# Fitting a nanobody to a KARI N-terminal Rossmann domain

A surface that mixes hydrophobic side chains, acidic groups and exposed backbone poses a chemical problem: a binder must cover the greasy parts without leaving buried polar groups short of partners. Here that surface belongs to a KARI N-terminal Rossmann domain-containing protein from Paenibacillaceae.

Target sequence: MMAIQKELRGKTVAVLGYSEDGADYAKHLREQGVKVVIGLREVDTMWPQAERDGFRVMNLWNAVGASDIIQVW

Starting nanobody: QVQLVESGGGLVQPGGSLRLSCVASGFTISSPSVPLLGWFRQAPGKEREGLSLILIVGGTTTSYSDSVKGRFTISRDNAKNTVYLQMNSLKPEDTAVYYCVANPIRGGLGYRYWGQGTQVTVSS

Computed backbone of the complex, before any changes:
Amino acid sequence: MMAIQKELRGKTVAVLGYSEDGADYAKHLREQGVKVVIGLREVDTMWPQAERDGFRVMNLWNAVGASDIIQVW
Amino acid sequence: QVQLVESGGGLVQPGGSLRLSCVASGFTISSPSVPLLGWFRQAPGKEREGLSLILIVGGTTTSYSDSVKGRFTISRDNAKNTVYLQMNSLKPEDTAVYYCVANPIRGGLGYRYWGQGTQVTVSS
Repeated sequence: MMAIQKELRGKTVAVLGYSEDGADYAKHLREQGVKVVIGLREVDTMWPQAERDGFRVMNLWNAVGASDIIQVW
Repeated sequence: QVQLVESGGGLVQPGGSLRLSCVASGFTISSPSVPLLGWFRQAPGKEREGLSLILIVGGTTTSYSDSVKGRFTISRDNAKNTVYLQMNSLKPEDTAVYYCVANPIRGGLGYRYWGQGTQVTVSS
């Protein structure tokens, strides 16, 4: 069940990592209207894919700073 | 119940040093379910700013903001469940309330928890 929870309303979630499962989670959150940023290491080969999928992508430092909640994938 | 308690703040002259401590309870700081430990600060009238983070995402990364890099060092003592911030070469612009933070994963979510803060004042 991927329905948005009340506790995520108005919060920014940083999804740290862009594995297949992490990407699916991030897309589901976005579909539910949750603010999402993707946090990756600068050398992560998934950076271009996350951007092509339409996400704001930041290094881990900036993603943590821009978020209230983190999810590690 | 997650709790973070900072201590070690105070008044110090420019160029001086302080060591802040943050004792965690309700979780184990060395646990794989705690991907973030760190320090933020907030000066009067400013937004909170990140100072140093220990992140565990596929590996361990220790990072510092440019404003404190080379002067501040984050460390931890897992046996005491404590995170430290060693602050050297302190400047008046370092005056702020310093907060310990952690994002322990609980129920699949890593909410950010903050300590109560400890005041650091750098003045002649």

Every structure here is modelled and every outcome comes from a predicted interface score, so nothing is measured. Numbering runs sequentially along each chain and follows no antibody scheme. Each step is compared with the parent sequence, the best design up to that point.

## Step 1: P35T

P35T, in CDR1, is predicted to boost binding greatly and enters the parent sequence. Proline rests against target I70 and V72, whereas threonine keeps only V72. Elsewhere, binder F40 meets target W61, binder V57 reaches target W73, and binder N103 hydrogen-bonds to the backbone of target I70, while some contacts with target V64 and L16 disappear. The benefit may come from this wider resettling.

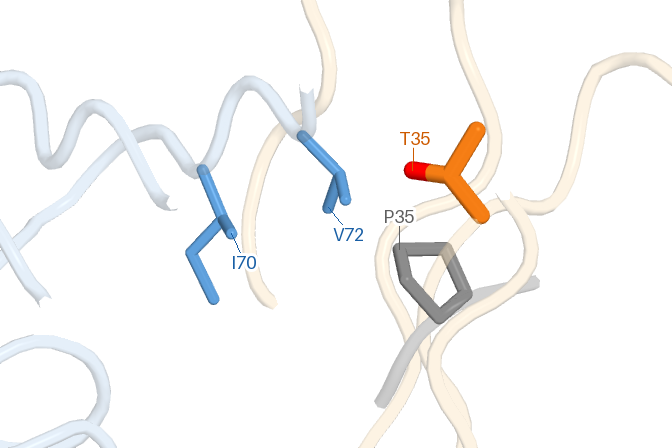
P35T beside target I70 and V72, with the old side chain gray, the new one orange and target residues blue. In every panel, a dashed line is a polar contact in that particular model; a bond that most other predictions lack is treated as absent in the text.

## Step 2: N103M

Predicted binding is far weaker with N103M in CDR3. The parent's asparagine bonds to the backbone of target I70, but the methionine variant cannot be placed reliably. Its longer side chain has no hydrogen-bond donor, which may be the difficulty.

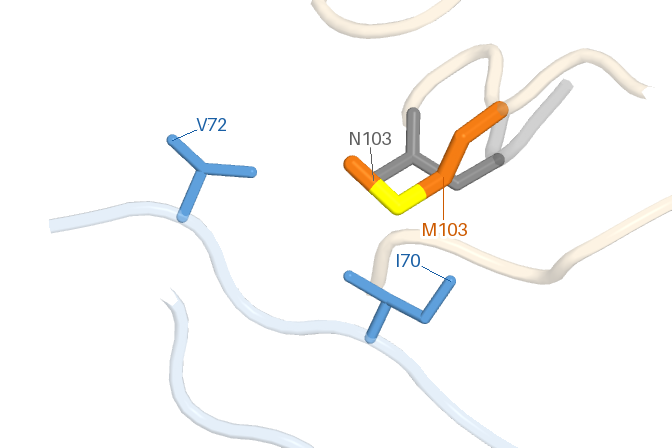
N103M with target I70 and V72.

## Step 3: Y111T

The CDR3 substitution Y111T is predicted to be harmless but no improvement, so the parent sequence stands. Tyrosine hydrogen-bonds to target E7 and lies against E7, K11 and I69, while threonine only grazes target D68 and I69. The ring appears dispensable despite its contacts.

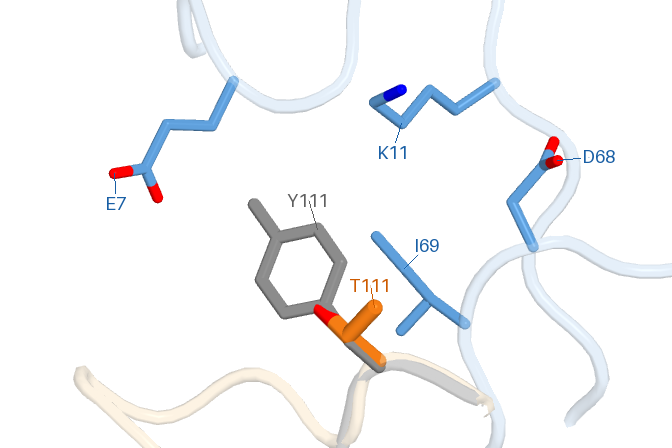
Y111T among target E7, K11, D68 and I69.

## Step 4: R112Q

R112Q, also in CDR3, is predicted to be very damaging. Arginine hydrogen-bonds to the backbone of target V64, G65 and S67, where a helix ends. Glutamine keeps much of this network but loses the bond to G65. It also lacks the positive charge that probably suits the carbonyls at a helix end.

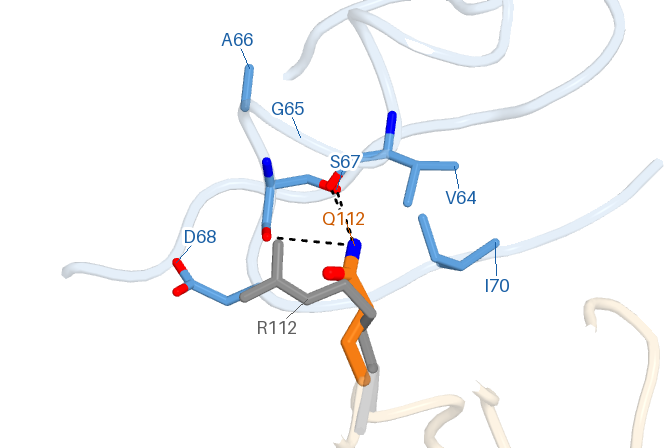
R112Q with target V64 through D68, and I70.

## Step 5: G110D/R112F

Together, G110D/R112F are predicted to diminish binding sharply. In the parent, these CDR3 residues pair backbone to backbone with target I70 and D68, respectively. The variant has no dependable bound model, and this step cannot apportion blame between the two substitutions.

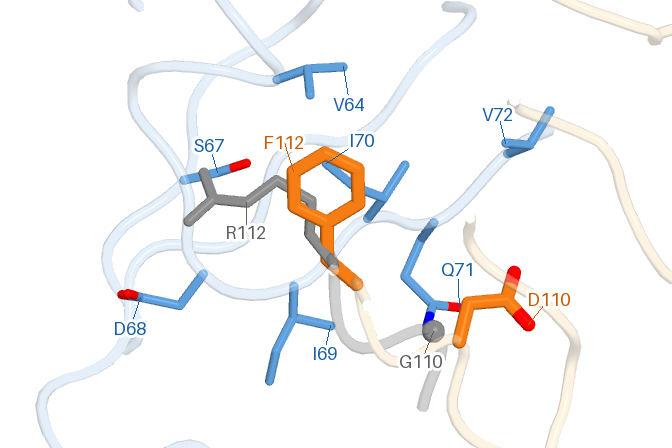
G110D/R112F with target V64 and S67 through V72.

## Step 6: R112Y

R112Y is far inferior by the score. Its position on the target is uncertain, leaving no new contacts to read. A rigid, neutral ring presumably cannot reproduce arginine's fan of hydrogen bonds to the target backbone.

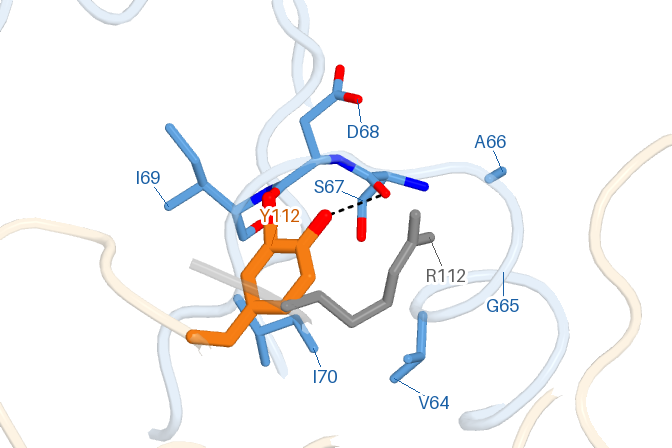
R112Y alongside target V64 through I70.

## Step 7: G110I

With G110I, predicted binding is much weaker. Glycine's backbone hydrogen-bonds to target I70 and Q71, while the isoleucine variant finds no convincing fit. A branched side chain may crowd this close approach or distort the loop.

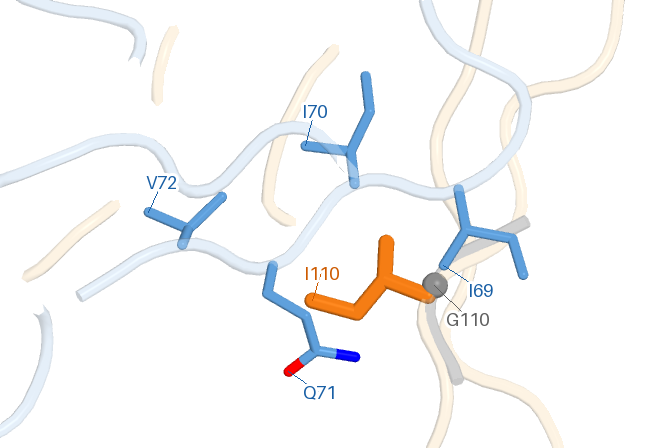
G110I next to target I69 through V72.

## Step 8: Y111R

Y111R is predicted to be tolerated, with no gain to carry forward. Arginine gives up tyrosine's hydrogen bond to target E7 and merely skims D68 and I69. As with threonine, this suggests the lost contacts contribute little.

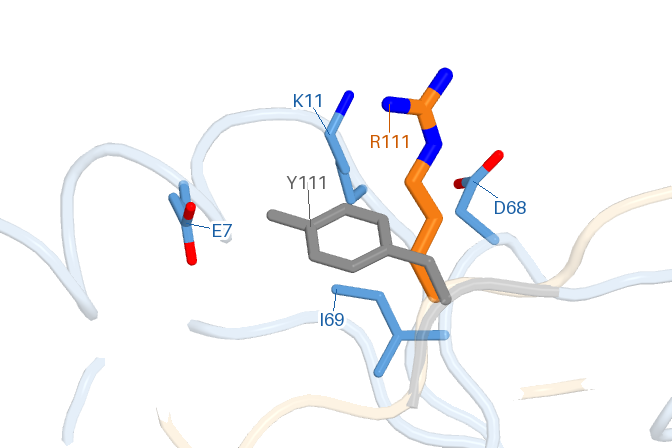
Y111R with target E7, K11, D68 and I69.

## Step 9: Y111E

At the same position, Y111E is predicted to be harmful. Of tyrosine's partners, glutamate retains only target I69, and binder G110 loses its bond to target Q71. Since neutral and positive replacements are tolerated, repulsion from the acidic target residues E7 and D68 is a plausible cause.

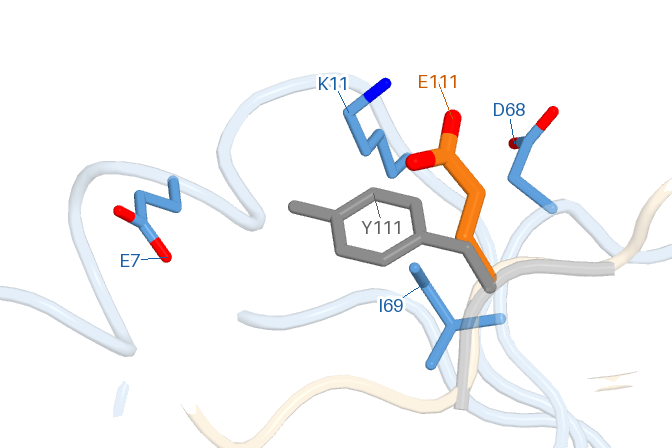
Y111E near target E7, K11, D68 and I69.

## Step 10: N103Y/G107E

The CDR3 pair N103Y/G107E is predicted to be severely damaging. In the parent, N103 bonds to the backbone of target I70 and G107 only brushes target I4. No trustworthy arrangement emerges for the variant. Losing asparagine would fit the N103M result, although the added glutamate may also contribute.

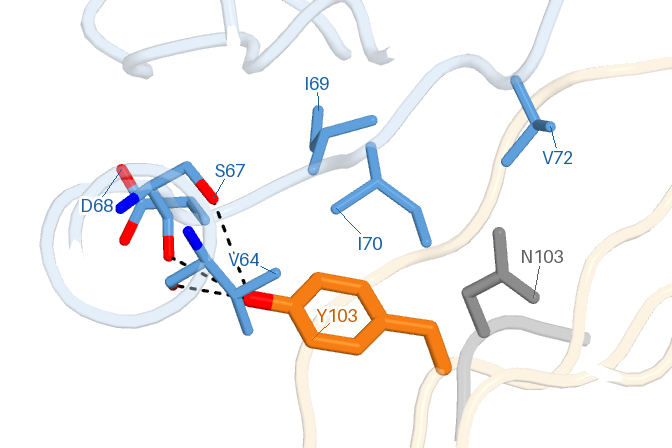
N103Y with target V64, S67 through I70, and V72.

## Step 11: L109G

Predicted binding becomes far weaker with L109G in CDR3. Leucine nestles against target E7, L8 and I69, whereas glycine hardly reaches I69. Binder G110 and Y111 also lose their hydrogen bonds to target Q71 and E7, respectively. Leucine therefore seems both to cover hydrophobic surface and to steady the loop.

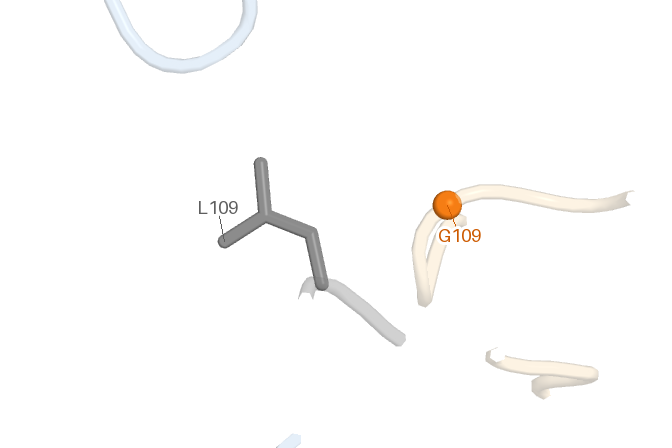
L109G, with the old binder laid onto the new pose.

## Step 12: V57H

V57H, in CDR2, is predicted to be advantageous and joins P35T in the parent sequence. Histidine preserves valine's contacts with target V72 and W73 and adds a hydrogen bond to the V72 backbone. A ring that can both pack and bond appears well matched to this end of the target strand.

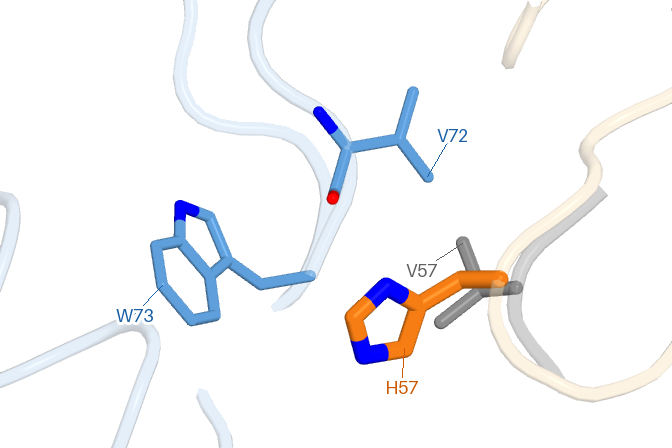
V57H against target V72 and W73.

## Step 13: L36I/L109N

L36I/L109N is inferior by the score. In CDR1, isoleucine keeps target I70 and adds V64. In CDR3, asparagine hydrogen-bonds to target E7 and still touches I69 but gives up L8, while binder G110 loses its bond to target Q71. Reduced hydrophobic cover would agree with L109G, though neither substitution is tested alone.

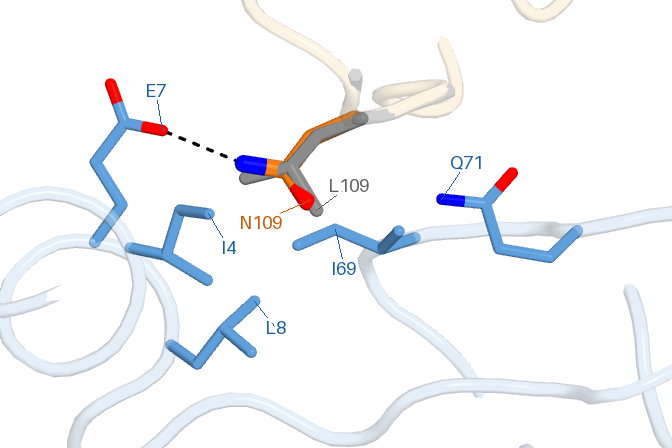
L109N among target I4, E7, L8, I69 and Q71.

## Step 14: P32E/I56Y

P32E/I56Y is predicted to be helpful, and both substitutions pass into the parent sequence. Before and after, CDR1 position 32 has no lasting contact with the target, and CDR2 position 56 only grazes target V72. Some packing on target L60, W61 and K11 is lost elsewhere. The contacts do not explain the gain, and neither substitution can be credited alone.

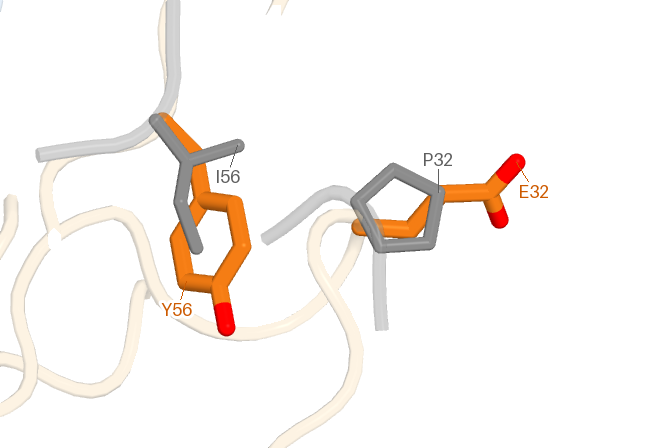
The binder substitutions P32E/I56Y.

## Step 15: H57S/T60P

In CDR2, H57S/T60P is predicted to diminish binding greatly. Serine bonds to the backbone of target W73 but loses histidine's bond to V72 and its packing against both residues. Binder position 60 makes no consistent contact either way. The missing ring may be responsible, or proline may strain the loop.

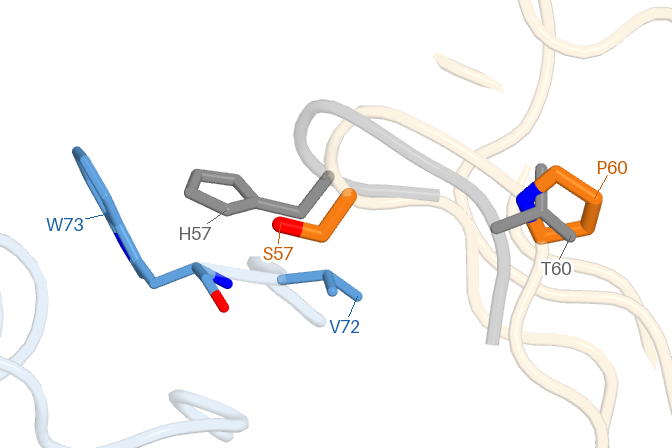
H57S/T60P with target V72 and W73.

## Step 16: G107S

G107S leaves predicted binding essentially unchanged and is not kept. Neither glycine nor serine engages the target steadily from this CDR3 position, which probably leaves room for a small side chain. Binder H57 loses its packing against target V72 at no evident cost.

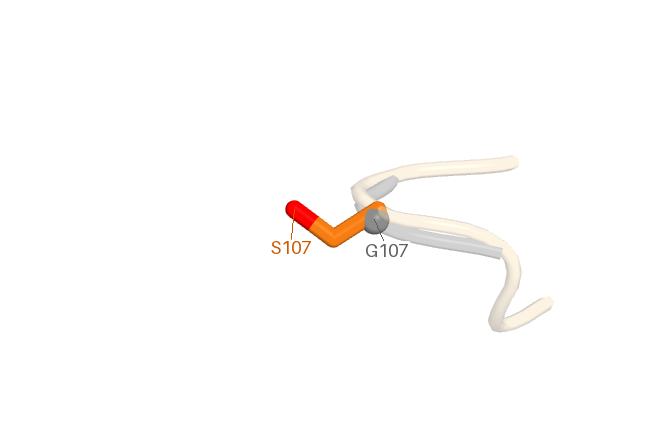
The binder substitution G107S.

## Step 17: H57N

H57N is predicted to be very harmful. Asparagine makes only glancing contact with target V72 and W73, without histidine's bond to the backbone, and binder L55 also loses its contact with target V72. Polarity alone seems unable to replace the ring's reach and flat surface.

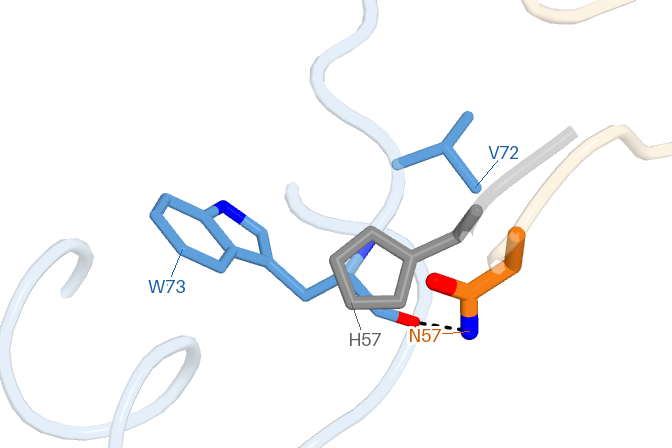
H57N beside target V72 and W73.

## The design with P32E/P35T/I56Y/V57H

The best design of the series carries P32E/P35T/I56Y/V57H. It is far superior to the start by the score, and its interface is modelled with confidence.

Final sequence: QVQLVESGGGLVQPGGSLRLSCVASGFTISSESVTLLGWFRQAPGKEREGLSLILYHGGTTTSYSDSVKGRFTISRDNAKNTVYLQMNSLKPEDTAVYYCVANPIRGGLGYRYWGQGTQVTVSS

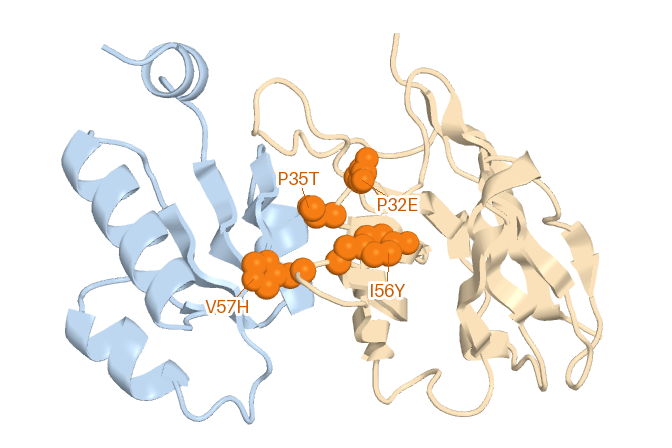
The whole final complex, with the target pale blue, the binder pale orange and the side chains that differ from the start as orange spheres.

## What this target wants from a binder

The predictions favor a CDR3 that hydrogen-bonds along target D68 through Q71. On the binder, that means asparagine at 103, a hydrophobic leucine at 109, glycine at 110 for close backbone pairing, and arginine at 112 to meet the end of the target helix. Binder position 111 accepts tyrosine, threonine or arginine, and position 107 accepts serine.

Around target V72 and W73, the models prefer threonine at binder position 35 and histidine at 57, with binder E32 and Y56 supported only as a pair. Binder F40 and L53 cover target W61, though neither is varied here.

The predictions argue against a negative charge at binder position 111, bulk at 103 or 110, neutral replacements at 112, and trimming the side chain at 109 or exchanging the ring at 57 for a small polar group.